# Reading a nanobody interface on a TusA-related sulfurtransferase

Target, a TusA-related sulfurtransferase from Candidatus Planktophila limnetica: MKEIDARGLRCPQPIIELSKEVTFMQAGDQVMLHSDDPATEPDLVAWSRMTGNVFDKKSKDLFVITKLSER

Starting binder, a nanobody (VHH): EVQLAESGGGLVEPGGSLRLSCAASGRISDFDILGWGRQAPGKQRELVATIFSDGTTEYVDSVKGRFTISRDNAKNTVYLQMNSLKPEDTAVYYCNAARFRSGRPGTDSWGQGTQVTVSS

The target site is mostly helical, taking in one stretch from Gln13 to Thr23 and another from Asp43 to Met50, along with loop residues such as Pro12, Phe24 and Arg71. The binder approaches mainly through its CDR2 and CDR3 loops. Numbering runs sequentially along each chain, without an antibody scheme.

All structures and binding effects here come from computer prediction, not laboratory measurement. Each step changes the binder and is compared with the current lead, the best design up to that point.

## The CDR3 loop

Does Ser102Val/Gly106Phe help or hurt?

Prediction: It hurts, and the starting design remains the lead. Binder Ser102 rests against target Cys11, while Gly106 grazes target Asp43 and Ala46. The variant has no reliable pose. Added bulk may be responsible, but the two changes cannot be judged separately.

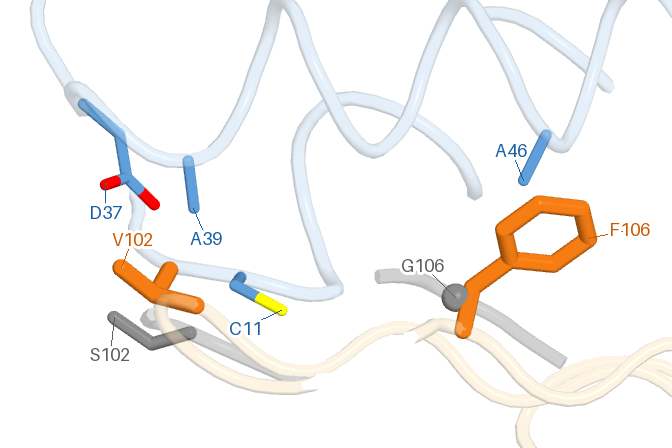
Ser102Val/Gly106Phe is laid onto the earlier pose near Cys11 and Ala46, with old side chains gray, new ones orange and target residues blue. These views use one predicted model apiece and draw its polar contacts as dashes; the text follows the consensus of the predictions, so the two can differ.

Would Phe100Trp/Arg104Glu be a step backward?

Prediction: No, a step forward, and both changes enter the lead. Binder Phe100 packs against target Pro12, Ile15, Asp43, Ala46 and Trp47. Tryptophan keeps these partners and adds Ile16 and Met50, plausibly filling a largely nonpolar patch better. At binder position 104, arginine brushes target Asp43, whereas glutamate brushes Ala46.

The pose also shifts. Binder Asp54 and Thr56 gain hydrogen bonds to target Gln13 and Lys20 respectively, and binder Val60 meets target Phe24. Binder Glu46 leaves target Arg71, and binder Ser102 leaves target Cys11. Neither change can take sole credit.

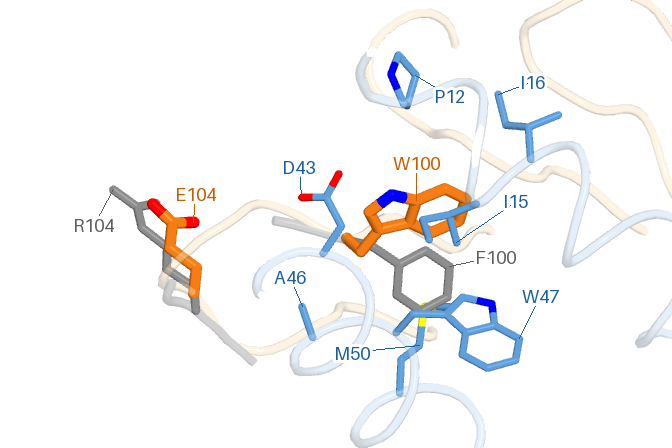
Phe100Trp/Arg104Glu is shown with the old binder laid onto the new pose, near target Pro12, Ile16, Trp47 and Met50.

## CDR2 beside target Lys20

Is binding lost with Asp54Phe?

Prediction: Yes, it declines sharply. Binder Asp54 hydrogen-bonds to target Gln13 and forms a salt bridge with Lys20, despite the like charge of nearby Glu17. Phenylalanine's ring can make neither bond, which probably explains why no dependable pose emerges.

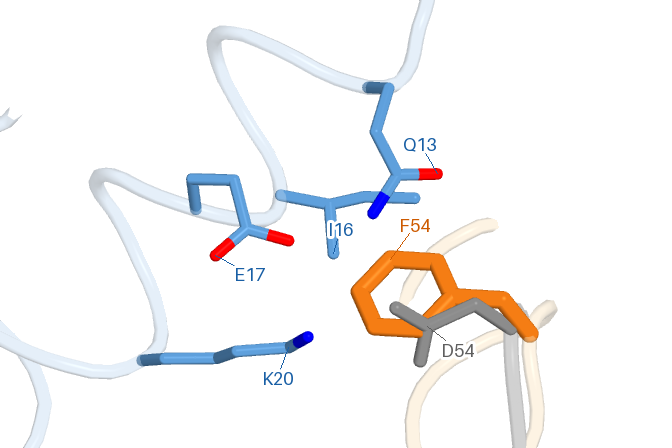
Asp54Phe is laid onto the earlier pose beside target Gln13, Glu17 and Lys20.

Is Phe52Met best labelled a gain, a loss or neutral?

Prediction: A large loss. Binder Phe52 lies against target Ile16, Ser19 and Lys20. Methionine is also nonpolar, yet the model cannot place this variant with confidence, suggesting that the flat, rigid ring matters.

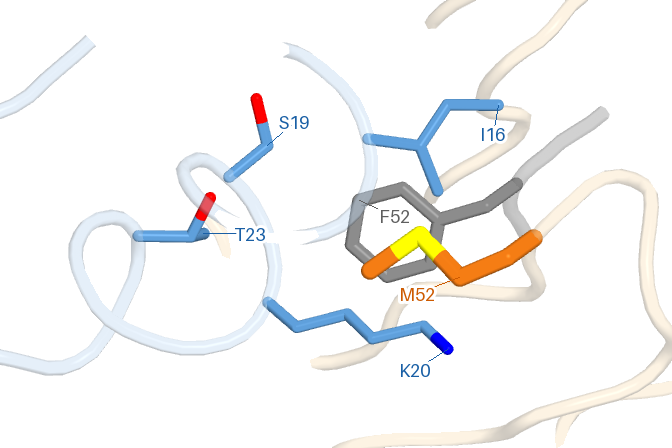
Phe52Met is shown with target Ile16, Ser19, Lys20 and Thr23.

## CDR3 near target Met50, and the CDR2 packing surface

Gain, loss or no change from Gly106Lys?

Prediction: A large loss, with no trustworthy pose. In the current lead, binder Gly106 only skims target Ala46 and Met50. A long, charged side chain may not fit there, or the loop may need glycine's backbone freedom.

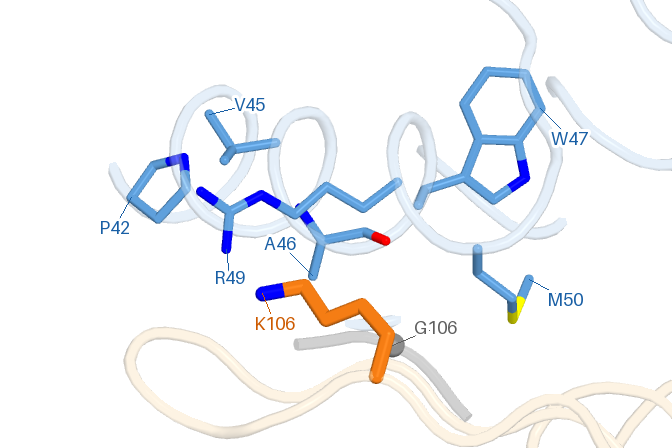
Gly106Lys is laid onto the earlier pose near target Ala46, Arg49 and Met50.

Does Gly106Trp help or hurt?

Prediction: It hurts badly. An aromatic ring might seem a good partner for target Ala46 and Met50, but the placement again becomes uncertain. Since lysine fares similarly, size or loop shape is a likelier cause than charge.

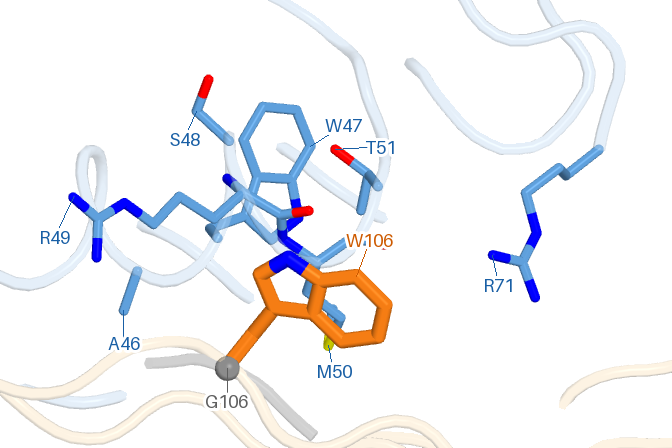
Gly106Trp is laid onto the earlier pose near target Ala46, Trp47 and Met50.

Would Phe52Lys set the binder back?

Prediction: Yes, binding worsens greatly, and no convincing pose remains. The change removes the ring from target Ile16 and Ser19 and could bring a positive charge near Lys20. Repulsion may contribute, but the missing ring would account for the methionine result too.

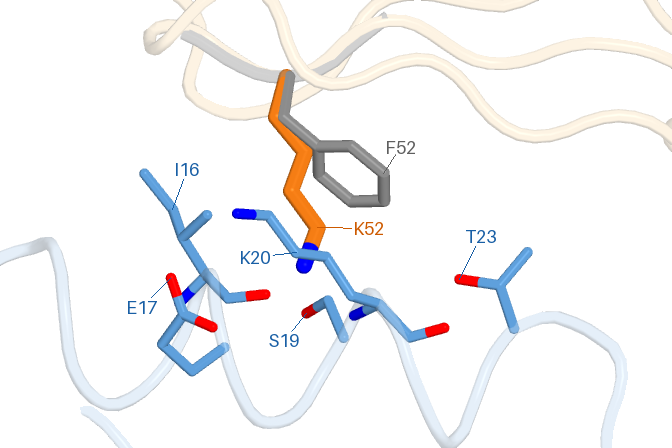
Phe52Lys is laid onto the earlier pose beside target Ile16, Ser19 and Lys20.

Is binding lost with Thr50Ser/Ala98Pro?

Prediction: Yes, it falls steeply. Binder Thr50 lightly touches target Thr23 and Phe24, and binder Ala98 packs against target Met50. The variant finds no secure pose. Serine removes a methyl group and proline constrains the backbone, so either could be the cause.

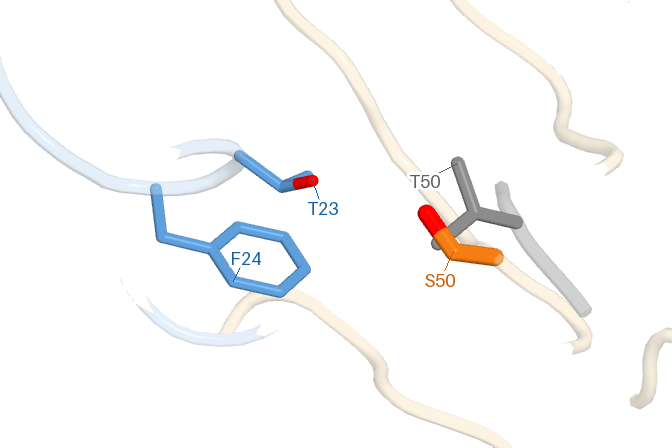
The Thr50Ser change is shown with target Thr23 and Phe24.

Should Thr50Asp be labelled a gain, a loss or neutral?

Prediction: A large loss, again without a reliable pose. Threonine's faint contact with target Thr23 and Phe24 hardly explains so much. Its branched side chain, which both serine and aspartate lack at the first carbon, may support the binder's local structure.

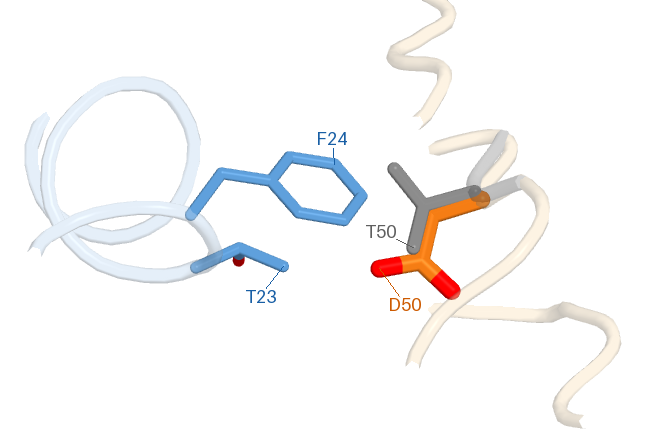
Thr50Asp is laid onto the earlier pose near target Thr23 and Phe24.

Gain, loss or no change from Gly106Ile/Asp108Ser?

Prediction: A large loss, with the pose unresolved. Binder Asp108 packs against target Met50 and forms a salt bridge with Arg71, which serine cannot do. Isoleucine also adds bulk near target Ala46. Replacing Gly106 might suffice to explain the result, but neither change is isolated here.

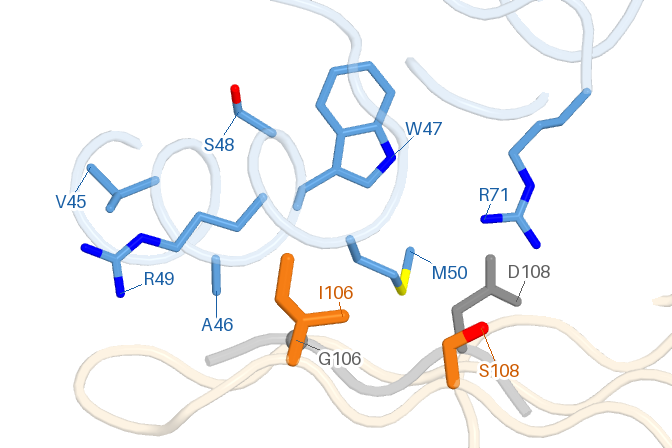
Gly106Ile/Asp108Ser is laid onto the earlier pose near target Ala46, Met50 and Arg71.

## Around target Phe24

Does Glu58Ile help or hurt?

Prediction: It helps greatly, and Ile58 joins the lead. Binder Glu58 packs against target Phe24, while isoleucine covers both Phe24 and Thr23. A branched hydrocarbon probably suits the aromatic ring and threonine's methyl group better than a carboxylate, which is costly to shield from water.

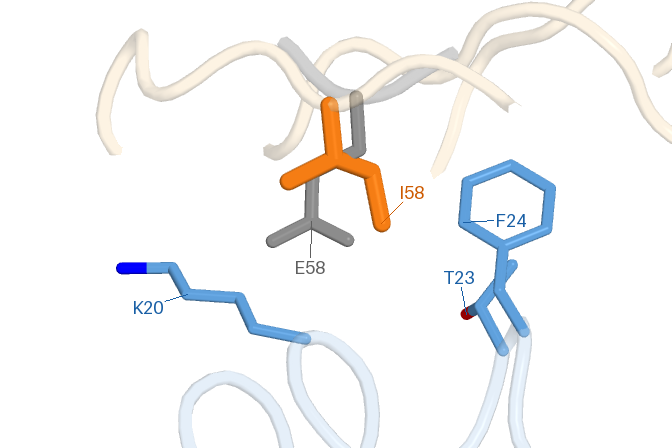
Glu58Ile is shown with target Lys20, Thr23 and Phe24.

Would Tyr59Lys be a step backward?

Prediction: Yes, a long way back, with no credible pose. Binder Tyr59 has only a glancing contact with target Phe24, too little to explain the result. Its ring may help support the binder's own structure next to Ile58.

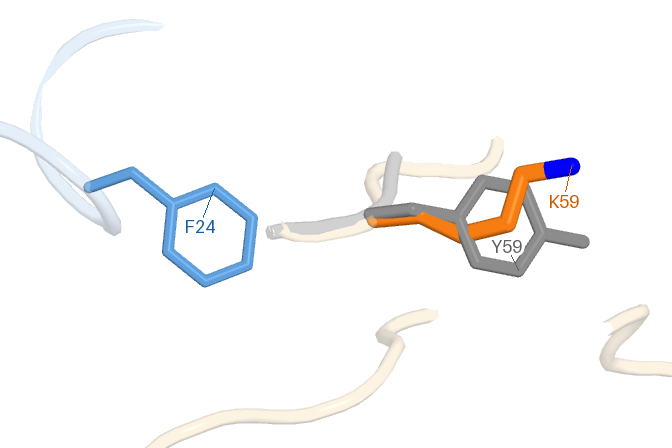
Tyr59Lys is laid onto the earlier pose near target Phe24.

Is binding lost with Ile58His?

Prediction: Yes, it drops sharply. Isoleucine's packing against target Thr23 and Phe24 gives way to an uncertain placement. Histidine, like glutamate, is polar, which strengthens the inference that this spot prefers a nonpolar side chain.

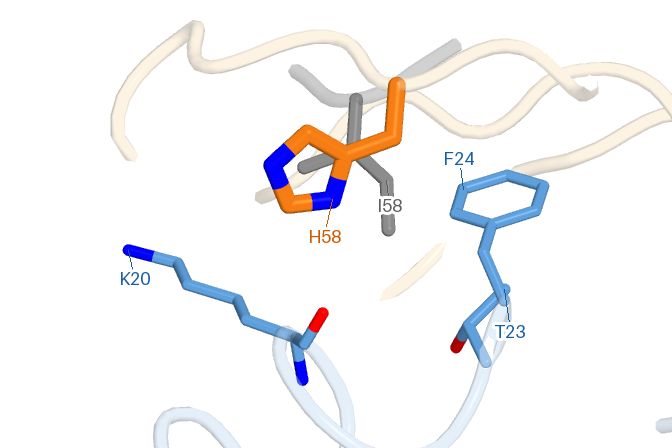
Ile58His is shown with target Lys20, Thr23 and Phe24.

## CDR1 and the charged contacts

Which label fits Ile33Gln: gain, loss or neutral?

Prediction: A large gain, and Gln33 is carried forward. Both side chains merely graze target Ser19, so direct contact does not explain it. The binder's neighboring Asp32 regains its packing against target Pro12, so glutamine may help CDR1 settle into place.

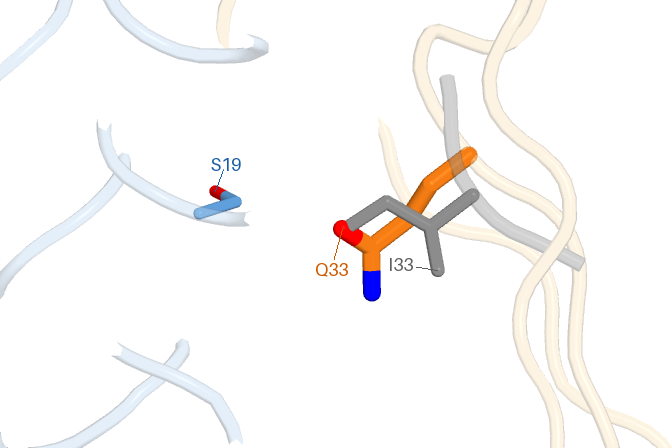
Ile33Gln is shown with target Ser19.

Gain, loss or no change from Asp108Glu?

Prediction: Essentially no change, so the lead keeps Asp108. In the current lead, this aspartate packs against target Met50 but no longer bridges to Arg71. The longer glutamate keeps the packing and makes that salt bridge. Competition from water and the cost of ordering a flexible side chain may cancel the benefit.

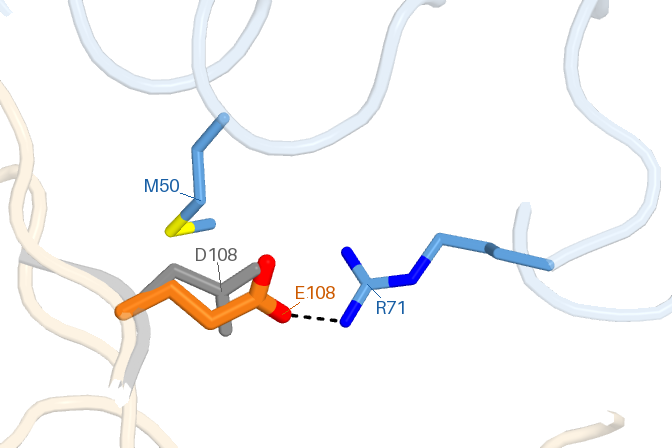
Asp108Glu is shown with target Met50 and Arg71.

Does Asp54Glu help or hurt?

Prediction: It hurts badly, although the charge is conserved. Glutamate keeps the hydrogen bond to target Gln13 and the salt bridge with Lys20, and still sits near Glu17. However, its packing moves from Gln13 to Ile16, and binder Trp100 loses target Pro12. The extra length seems to disturb the wider fit.

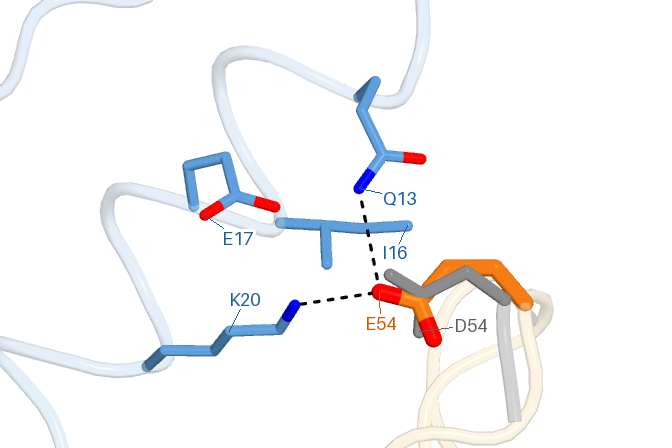
Asp54Glu is shown with target Gln13, Ile16, Glu17 and Lys20.

## The whole complex

The best design carries Ile33Gln/Glu58Ile/Phe100Trp/Arg104Glu. It is predicted to bind far better than the starting binder, and its interface is modelled with confidence.

Final binder: EVQLAESGGGLVEPGGSLRLSCAASGRISDFDQLGWGRQAPGKQRELVATIFSDGTTIYVDSVKGRFTISRDNAKNTVYLQMNSLKPEDTAVYYCNAARWRSGEPGTDSWGQGTQVTVSS

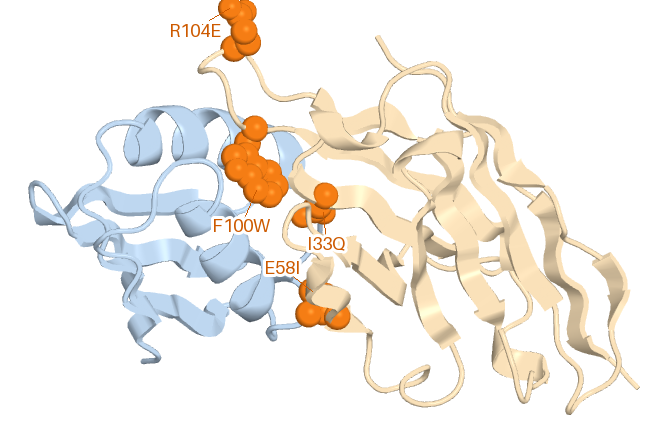
The final complex shows the target in pale blue and the binder in pale orange, with side chains that differ from the start as orange spheres.

## What this target wants

The predictions favor nonpolar packing at three places. Binder Trp100, introduced together with Glu104, spans target Pro12, Ile15, Ile16, Asp43, Trp47 and Met50. Binder Phe52 sets an aromatic ring against target Ile16, Ser19 and Lys20. Binder Ile58 covers target Thr23 and Phe24, with binder Val60 also meeting Phe24.

Among polar contacts, they favor a short acid at binder position 54, facing target Gln13 and Lys20, with binder Thr56 also hydrogen-bonding to Lys20. Glutamine is preferred to isoleucine at binder position 33. Binder Ala98 and Asp108 rest on target Met50, and either acid serves at 108.

The predictions argue against enlarging binder Gly106, removing the ring at 52, placing a polar side chain at 58 or lengthening the acid at 54. They also favor keeping binder Thr50 and Tyr59, since even residues that scarcely meet the target can matter to the modelled fit.